Researcher: The target is a surface-adhesin protein E-like domain-containing protein from Silvimonas.

Target sequence: MLPLLLATTLFSLDGTNQIDMDSVKRMGNVVTVRMATSGLKLDKDPRIANALSDLELDCTAHKARIVDSFYFDQGYKLVNKTPPHDSKLTPYTDDSVFALVEAKLCDVPALLPAPAPASTK

Starting nanobody, numbered sequentially along the chain: EVQLVESGGGLVQPGGSLRLSCAASGRTFSDYVMAWFRQAPGQEREFVAGIGRRSGTTLYADSVRGRFTNSRDNSKNTLYLQMNSLRAEDTAVYYCAADLFGLGLLSPDEDDYGYWGQGTLVTVSS

Backbone model:
Amino acid sequence: MLPLLLATTLFSLDGTNQIDMDSVKRMGNVVTVRMATSGLKLDKDPRIANALSDLELDCTAHKARIVDSFYFDQGYKLVNKTPPHDSKLTPYTDDSVFALVEAKLCDVPALLPAPAPASTK
Amino acid sequence: EVQLVESGGGLVQPGGSLRLSCAASGRTFSDYVMAWFRQAPGQEREFVAGIGRRSGTTLYADSVRGRFTNSRDNSKNTLYLQMNSLRAEDTAVYYCAADLFGLGLLSPDEDDYGYWGQGTLVTVSS
Repeated sequence: MLPLLLATTLFSLDGTNQIDMDSVKRMGNVVTVRMATSGLKLDKDPRIANALSDLELDCTAHKARIVDSFYFDQGYKLVNKTPPHDSKLTPYTDDSVFALVEAKLCDVPALLPAPAPASTK
Repeated sequence: EVQLVESGGGLVQPGGSLRLSCAASGRTFSDYVMAWFRQAPGQEREFVAGIGRRSGTTLYADSVRGRFTNSRDNSKNTLYLQMNSLRAEDTAVYYCAADLFGLGLLSPDEDDYGYWGQGTLVTVSS
């Protein structure tokens, strides 16, 4: 577990991606959230094993972007980061991680920190 | 991790056609959004085309829309780029890419791709 997430509420999207429920912010149809990813192996930097990424999702347009990312090795030392950049919101497929974020965050009116338990059904 | 190898590059006259292939190995190809990027000498790498994992949804750069067709055959673990009506400005090394760990973002931003081939050269010259 990344040390930066020890004092927050995590929701698992799948086996490798978790979102920080305390980081969720809403502005109109747009939701932002921080996601933790484990088990990474990237060609451009093989030291990278974990990441924290800030995600932006337009719940109406069904488009998303990765705002920035912080990359960590297996020992959770920061080894790289993307600079903040002005990327465009782009479509995602129905089977993407962003579709899971949409399902968790886009149908909940206004307030998110403790939505109805999705795992009990 | 997926390993990607491009092929099909070569020399072609303006107005001609080429079909590029990207063979995937090592991992399940169908888990990834796939894209083509290109880099001309002295230029930044630029997005050409992307395709969703299963949906058939495609995204094209404006400079190639209507001329290039991105497609995939998941049974053969292969991505294709059919390039028609080629122009001198299409001369570049073409790269195949797979998205960050199958997150599923169909993006024109190269930073959203985590796995890359080594490239195949396309030269469009009279």

All structures and outcomes here are computed, so any statement about binding is a prediction rather than a measurement.

What happens when the nanobody's Leu103, in CDR3, changes to Asp?

Modeller: The calculation strongly disfavors it. Leu103 rests against the target's Met35, Val97 and Phe98, with a backbone hydrogen bond to Val97. With Asp, the nanobody cannot be placed reliably, probably because burying a charge among nonpolar side chains is costly.

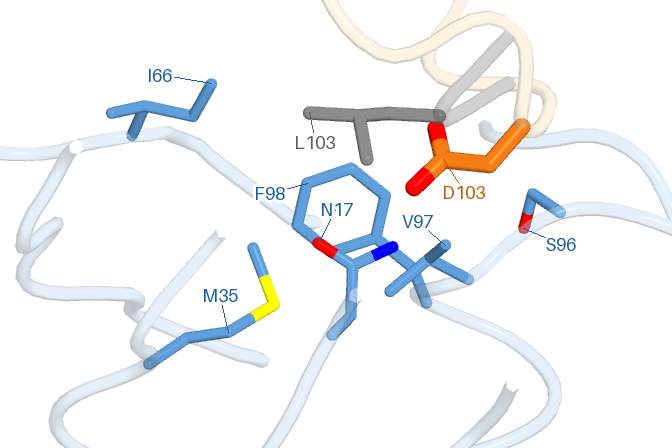
Leu103 (gray) to Asp (orange), overlaid on the earlier pose, with target residues in blue, including Met35, Val97 and Phe98. These views use one predicted model apiece and draw its polar contacts as dashes; the text counts only contacts that most of the models share.

Researcher: What about Asp112 to Thr, also in CDR3?

Modeller: That is disfavored. Asp112 only grazes the target's Ile66, and the variant's position is uncertain, so the contacts don't explain the loss.

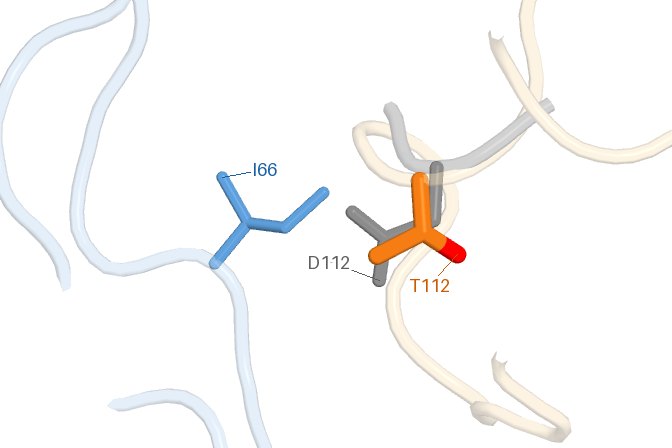
Asp112 to Thr, with the target's Ile66.

Researcher: And Ser107 to Asp, in the same loop?

Modeller: The calculation disfavors this too. Ser107 lightly brushes the target's Thr90, and no dependable pose emerges with Asp. A larger, charged group may fit poorly there.

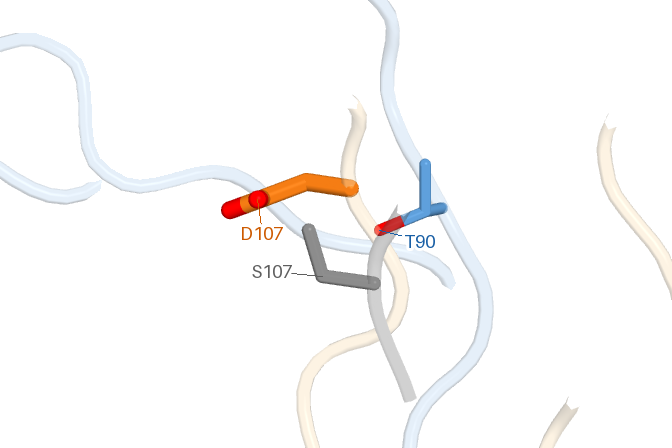
Ser107 to Asp, with the target's Thr90.

Researcher: How does CDR3's Leu105 to Tyr fare?

Modeller: It is disfavored. Leu105 nestles against the target's Ala64 and Phe98, while the Tyr variant has no clear placement. I infer that this spot suits leucine's shape better than a bulky ring with a polar tip.

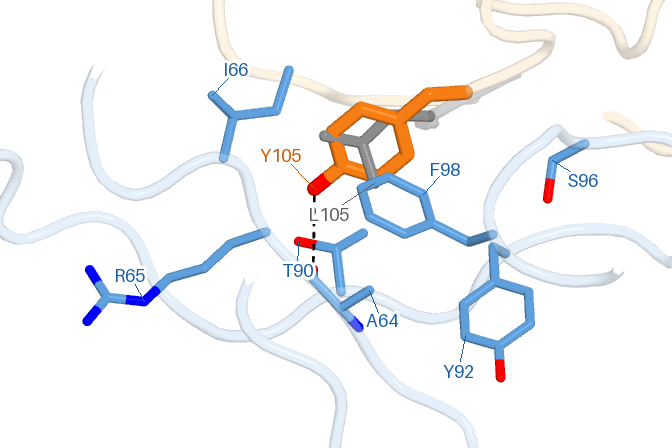
Leu105 to Tyr, with target residues including Ala64, Ile66 and Phe98.

Researcher: Next door, Leu106 to Pro?

Modeller: Strongly disfavored. Leu106 uses its backbone to hydrogen-bond with the target's Thr90 and Pro91. Proline lacks the amide hydrogen and restricts the chain's shape, which could break that pairing, though the variant's pose is too uncertain to show it.

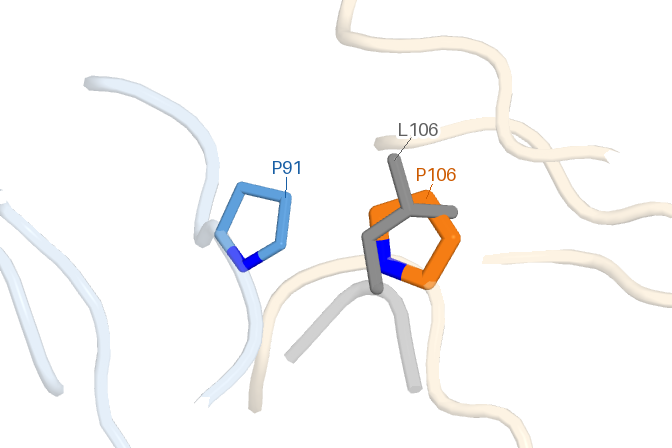
Leu106 to Pro, overlaid on the earlier pose, with the target's Pro91.

Researcher: What does Phe101 to Val do in CDR3?

Modeller: The calculation disfavors it. Phe101 lies against the target's Leu40 and Leu42. The Val variant has no trustworthy pose, but its short side chain presumably covers less of that greasy surface.

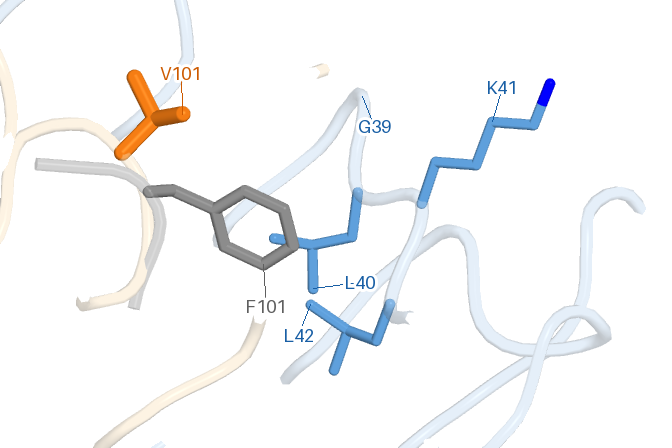
Phe101 to Val, with the target's Gly39, Leu40, Lys41 and Leu42.

Researcher: And Leu105 to Pro?

Modeller: This variant is disfavored, and its placement is unclear. Proline is nonpolar, but it may stiffen the loop and fall short of the target's Ala64 and Phe98. Together with Tyr, it suggests that shape matters here.

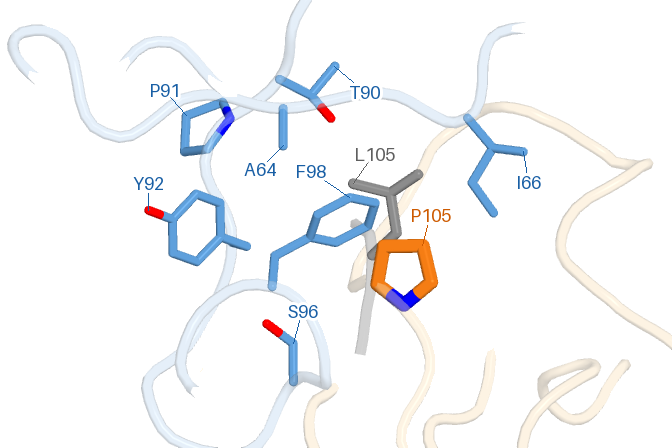
Leu105 to Pro, with target residues including Ala64, Tyr92 and Phe98.

Researcher: What about Gly104 to Thr, between two of the CDR3 leucines?

Modeller: The calculation strongly disfavors that change. Gly104 skims the target's Tyr92, Thr93 and Ser96, and Thr leaves the pose unresolved. There may be no room for a side chain, or the loop may need a bend that glycine makes most easily.

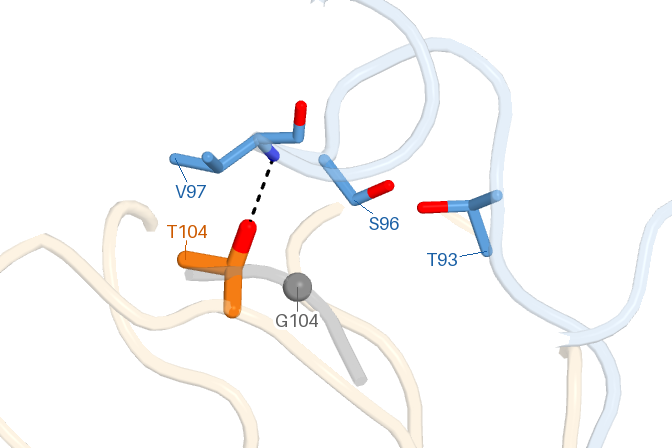
Gly104 to Thr, with the target's Thr93, Ser96 and Val97.

Researcher: In CDR2, Ser55 to Gln?

Modeller: It is neither favored nor disfavored. Ser55 has only marginal contact with the target's Thr93, and Gln makes none that lasts, as expected at the edge of an interface. The starting nanobody remains the best design so far.

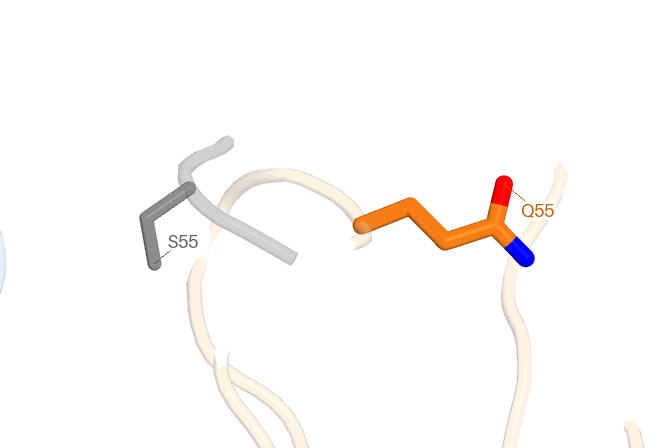
Ser55 to Gln, with the old nanobody overlaid on the new pose and no target residue near enough to draw.

Researcher: And Arg53 to Met, in that same loop?

Modeller: This is favored by the calculation and becomes the best design so far. Arg53 lies against the target's Asp95, forming a salt bridge and a hydrogen bond to its backbone. Met keeps no consistent contact.

Elsewhere, the nanobody's Phe101 and Leu103 gain contact with the target's Ile66, and Leu103's backbone bonds to Ser96. Meanwhile Phe101 leaves the target's Leu42, and the nanobody's Glu1 leaves Lys41. Giving up the salt bridge may let CDR3 settle more snugly.

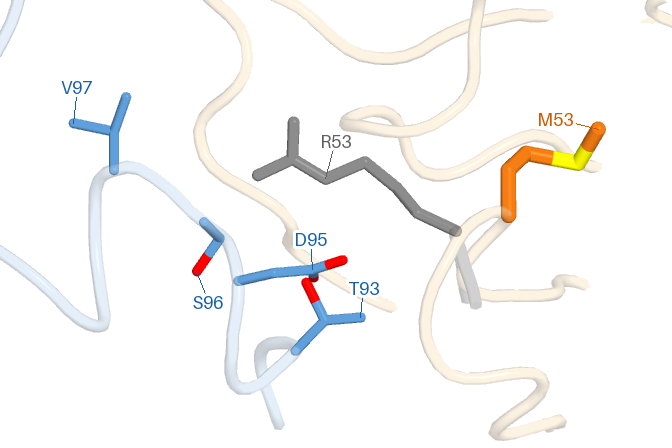
Arg53 to Met, with the target's Thr93, Asp95, Ser96 and Val97.

Researcher: With Met53 in place, how does Leu105 to Pro fare?

Modeller: Now it is strongly disfavored. Leu105 still sits against the target's Ala64 and Phe98, and proline again gives no reliable pose. The need for leucine's reach or flexibility seems to persist.

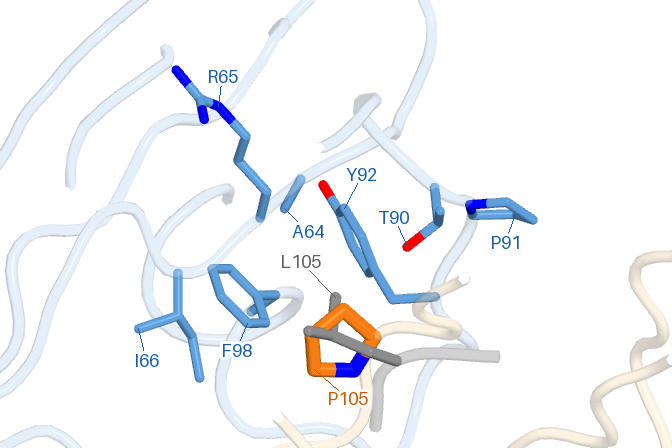
Leu105 to Pro in the Met53 design, with target residues including Ala64, Ile66 and Phe98.

Researcher: What about Gly52 to Ser, in CDR2?

Modeller: The calculation strongly disfavors it. Gly52 makes only glancing contact with the target's Thr93, and the variant cannot be placed with confidence. Crowding or an altered loop is possible, but the contacts don't account for so large a drop.

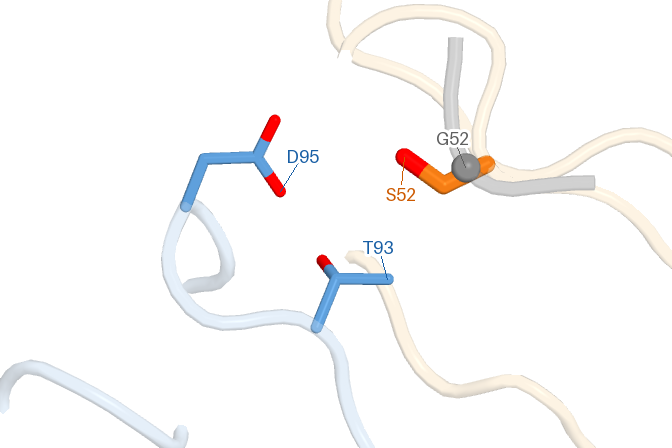
Gly52 to Ser, with the target's Thr93 and Asp95.

Researcher: Back in CDR3, Asp109 to Thr?

Modeller: That is strongly disfavored, with an uncertain pose. Asp109 hydrogen-bonds to the target's His85 in the starting design, but in the best design so far it only brushes His85 and Ser87. Such light contact leaves the result unexplained.

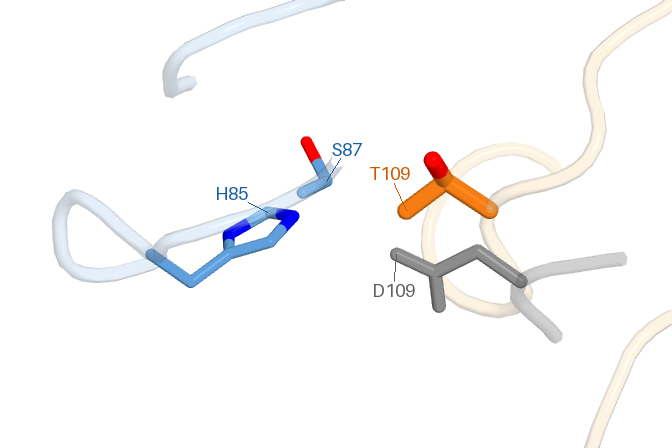
Asp109 to Thr, with the target's His85 and Ser87.

Researcher: How about Leu103 to Met?

Modeller: The calculation favors it, so Met103 joins Met53 in the best design so far. Like Leu, Met contacts the target's Met35, Val97 and Phe98 and makes backbone hydrogen bonds to Ser96 and Phe98. It trades Ile66 for Leu55, while the nanobody's Leu105 picks up Ile66 and its Tyr115 stops resting against Lys41. Unlike Asp, Met stays nonpolar, and its longer, flexible chain probably fills the pocket better.

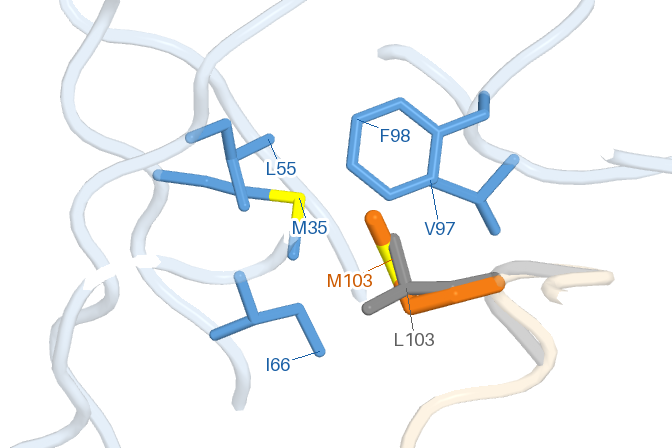
Leu103 to Met, with the target's Met35, Leu55, Ile66, Val97 and Phe98.

Researcher: And Tyr115 to Glu, at the end of CDR3?

Modeller: It is disfavored. Tyr115 leans on the target's Leu42 and hydrogen-bonds to the backbone of Lys41. Glu loses those contacts and brings a negative charge near the target's Asp43, which likely repels it. The nanobody's Leu100 also loses Leu42, Met103 loses Leu55, and Gly102 loses a backbone bond to Val97.

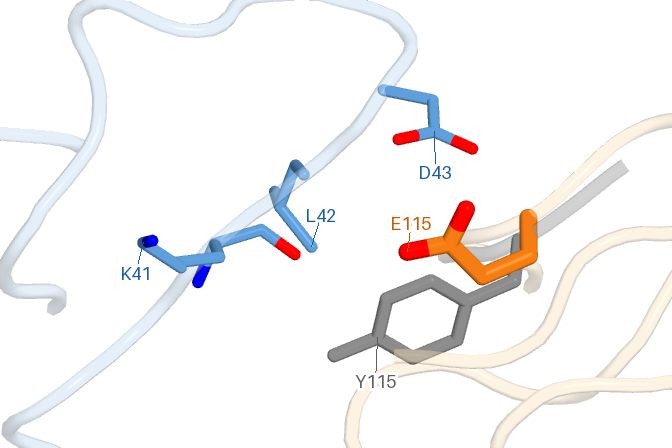
Tyr115 to Glu, with the target's Lys41, Leu42 and Asp43.

Researcher: What does Asp111 to Leu do in CDR3?

Modeller: This change is favored and carried forward. Asp111 touches the target's Pro83, whereas Leu lies against both Pro83 and His85. A nonpolar side chain plausibly suits those rings better than a carboxylate, which prefers water.

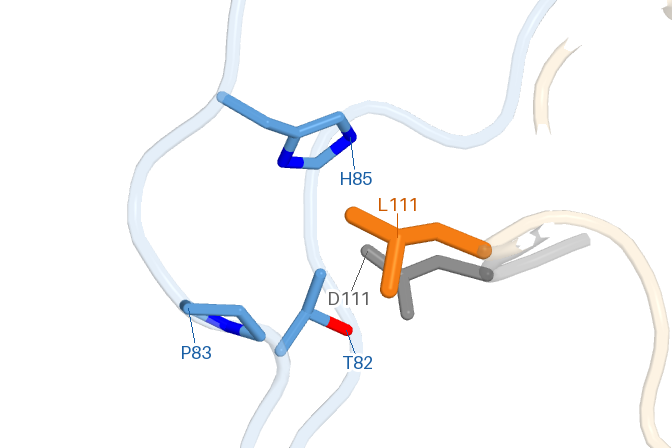
Asp111 to Leu, with the target's Thr82, Pro83 and His85.

Researcher: Which design is best overall?

Modeller: The one combining Arg53 to Met, Leu103 to Met and Asp111 to Leu. The calculation strongly favors it over the start, though its predicted interface is only moderately confident.

Final sequence: EVQLVESGGGLVQPGGSLRLSCAASGRTFSDYVMAWFRQAPGQEREFVAGIGMRSGTTLYADSVRGRFTNSRDNSKNTLYLQMNSLRAEDTAVYYCAADLFGMGLLSPDELDYGYWGQGTLVTVSS

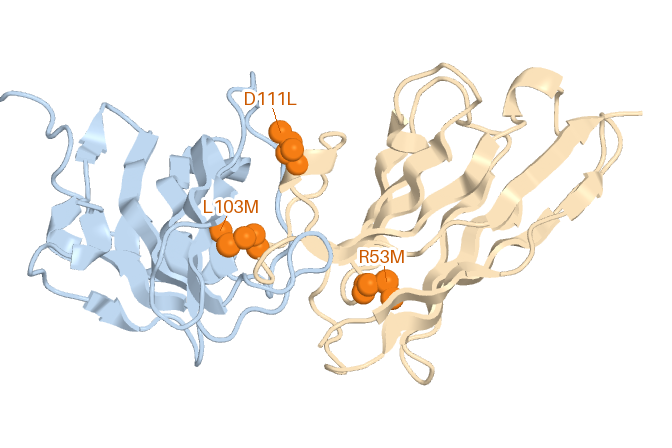
The final complex, with the target pale blue, the nanobody pale orange and the changed side chains as orange spheres.

Researcher: What does this target want from a binder?

Modeller: The predictions favor a nonpolar CDR3 core. The nanobody's Phe101 spreads a large ring across the target's Met35, Thr37, Leu40, Ala51, Ile66 and Tyr71. Flexible Met103 reaches Met35, Leu55, Val97 and Phe98, and Leu105 fits against Ala64, Ile66 and Phe98. Backbone hydrogen bonds run from the nanobody's Gly102, Gly104 and Leu106 to the target's Val97, Thr93 and Pro91, respectively.

Around that core, they favor Leu111 against the target's Pro83 and His85, and Tyr115 alongside Leu100 on the target's Leu42. The nanobody's Arg54 keeps a salt bridge to the target's Asp95, but position 53 does better with Met.

In the nanobody, they disfavor acidic residues at 103, 107 and 115, proline at 105 or 106, Tyr at 105 and shrinking Phe101 to Val. They also favor keeping Gly52, Gly104, Asp109 and Asp112, so light contact with the target does not mean a position is free to change.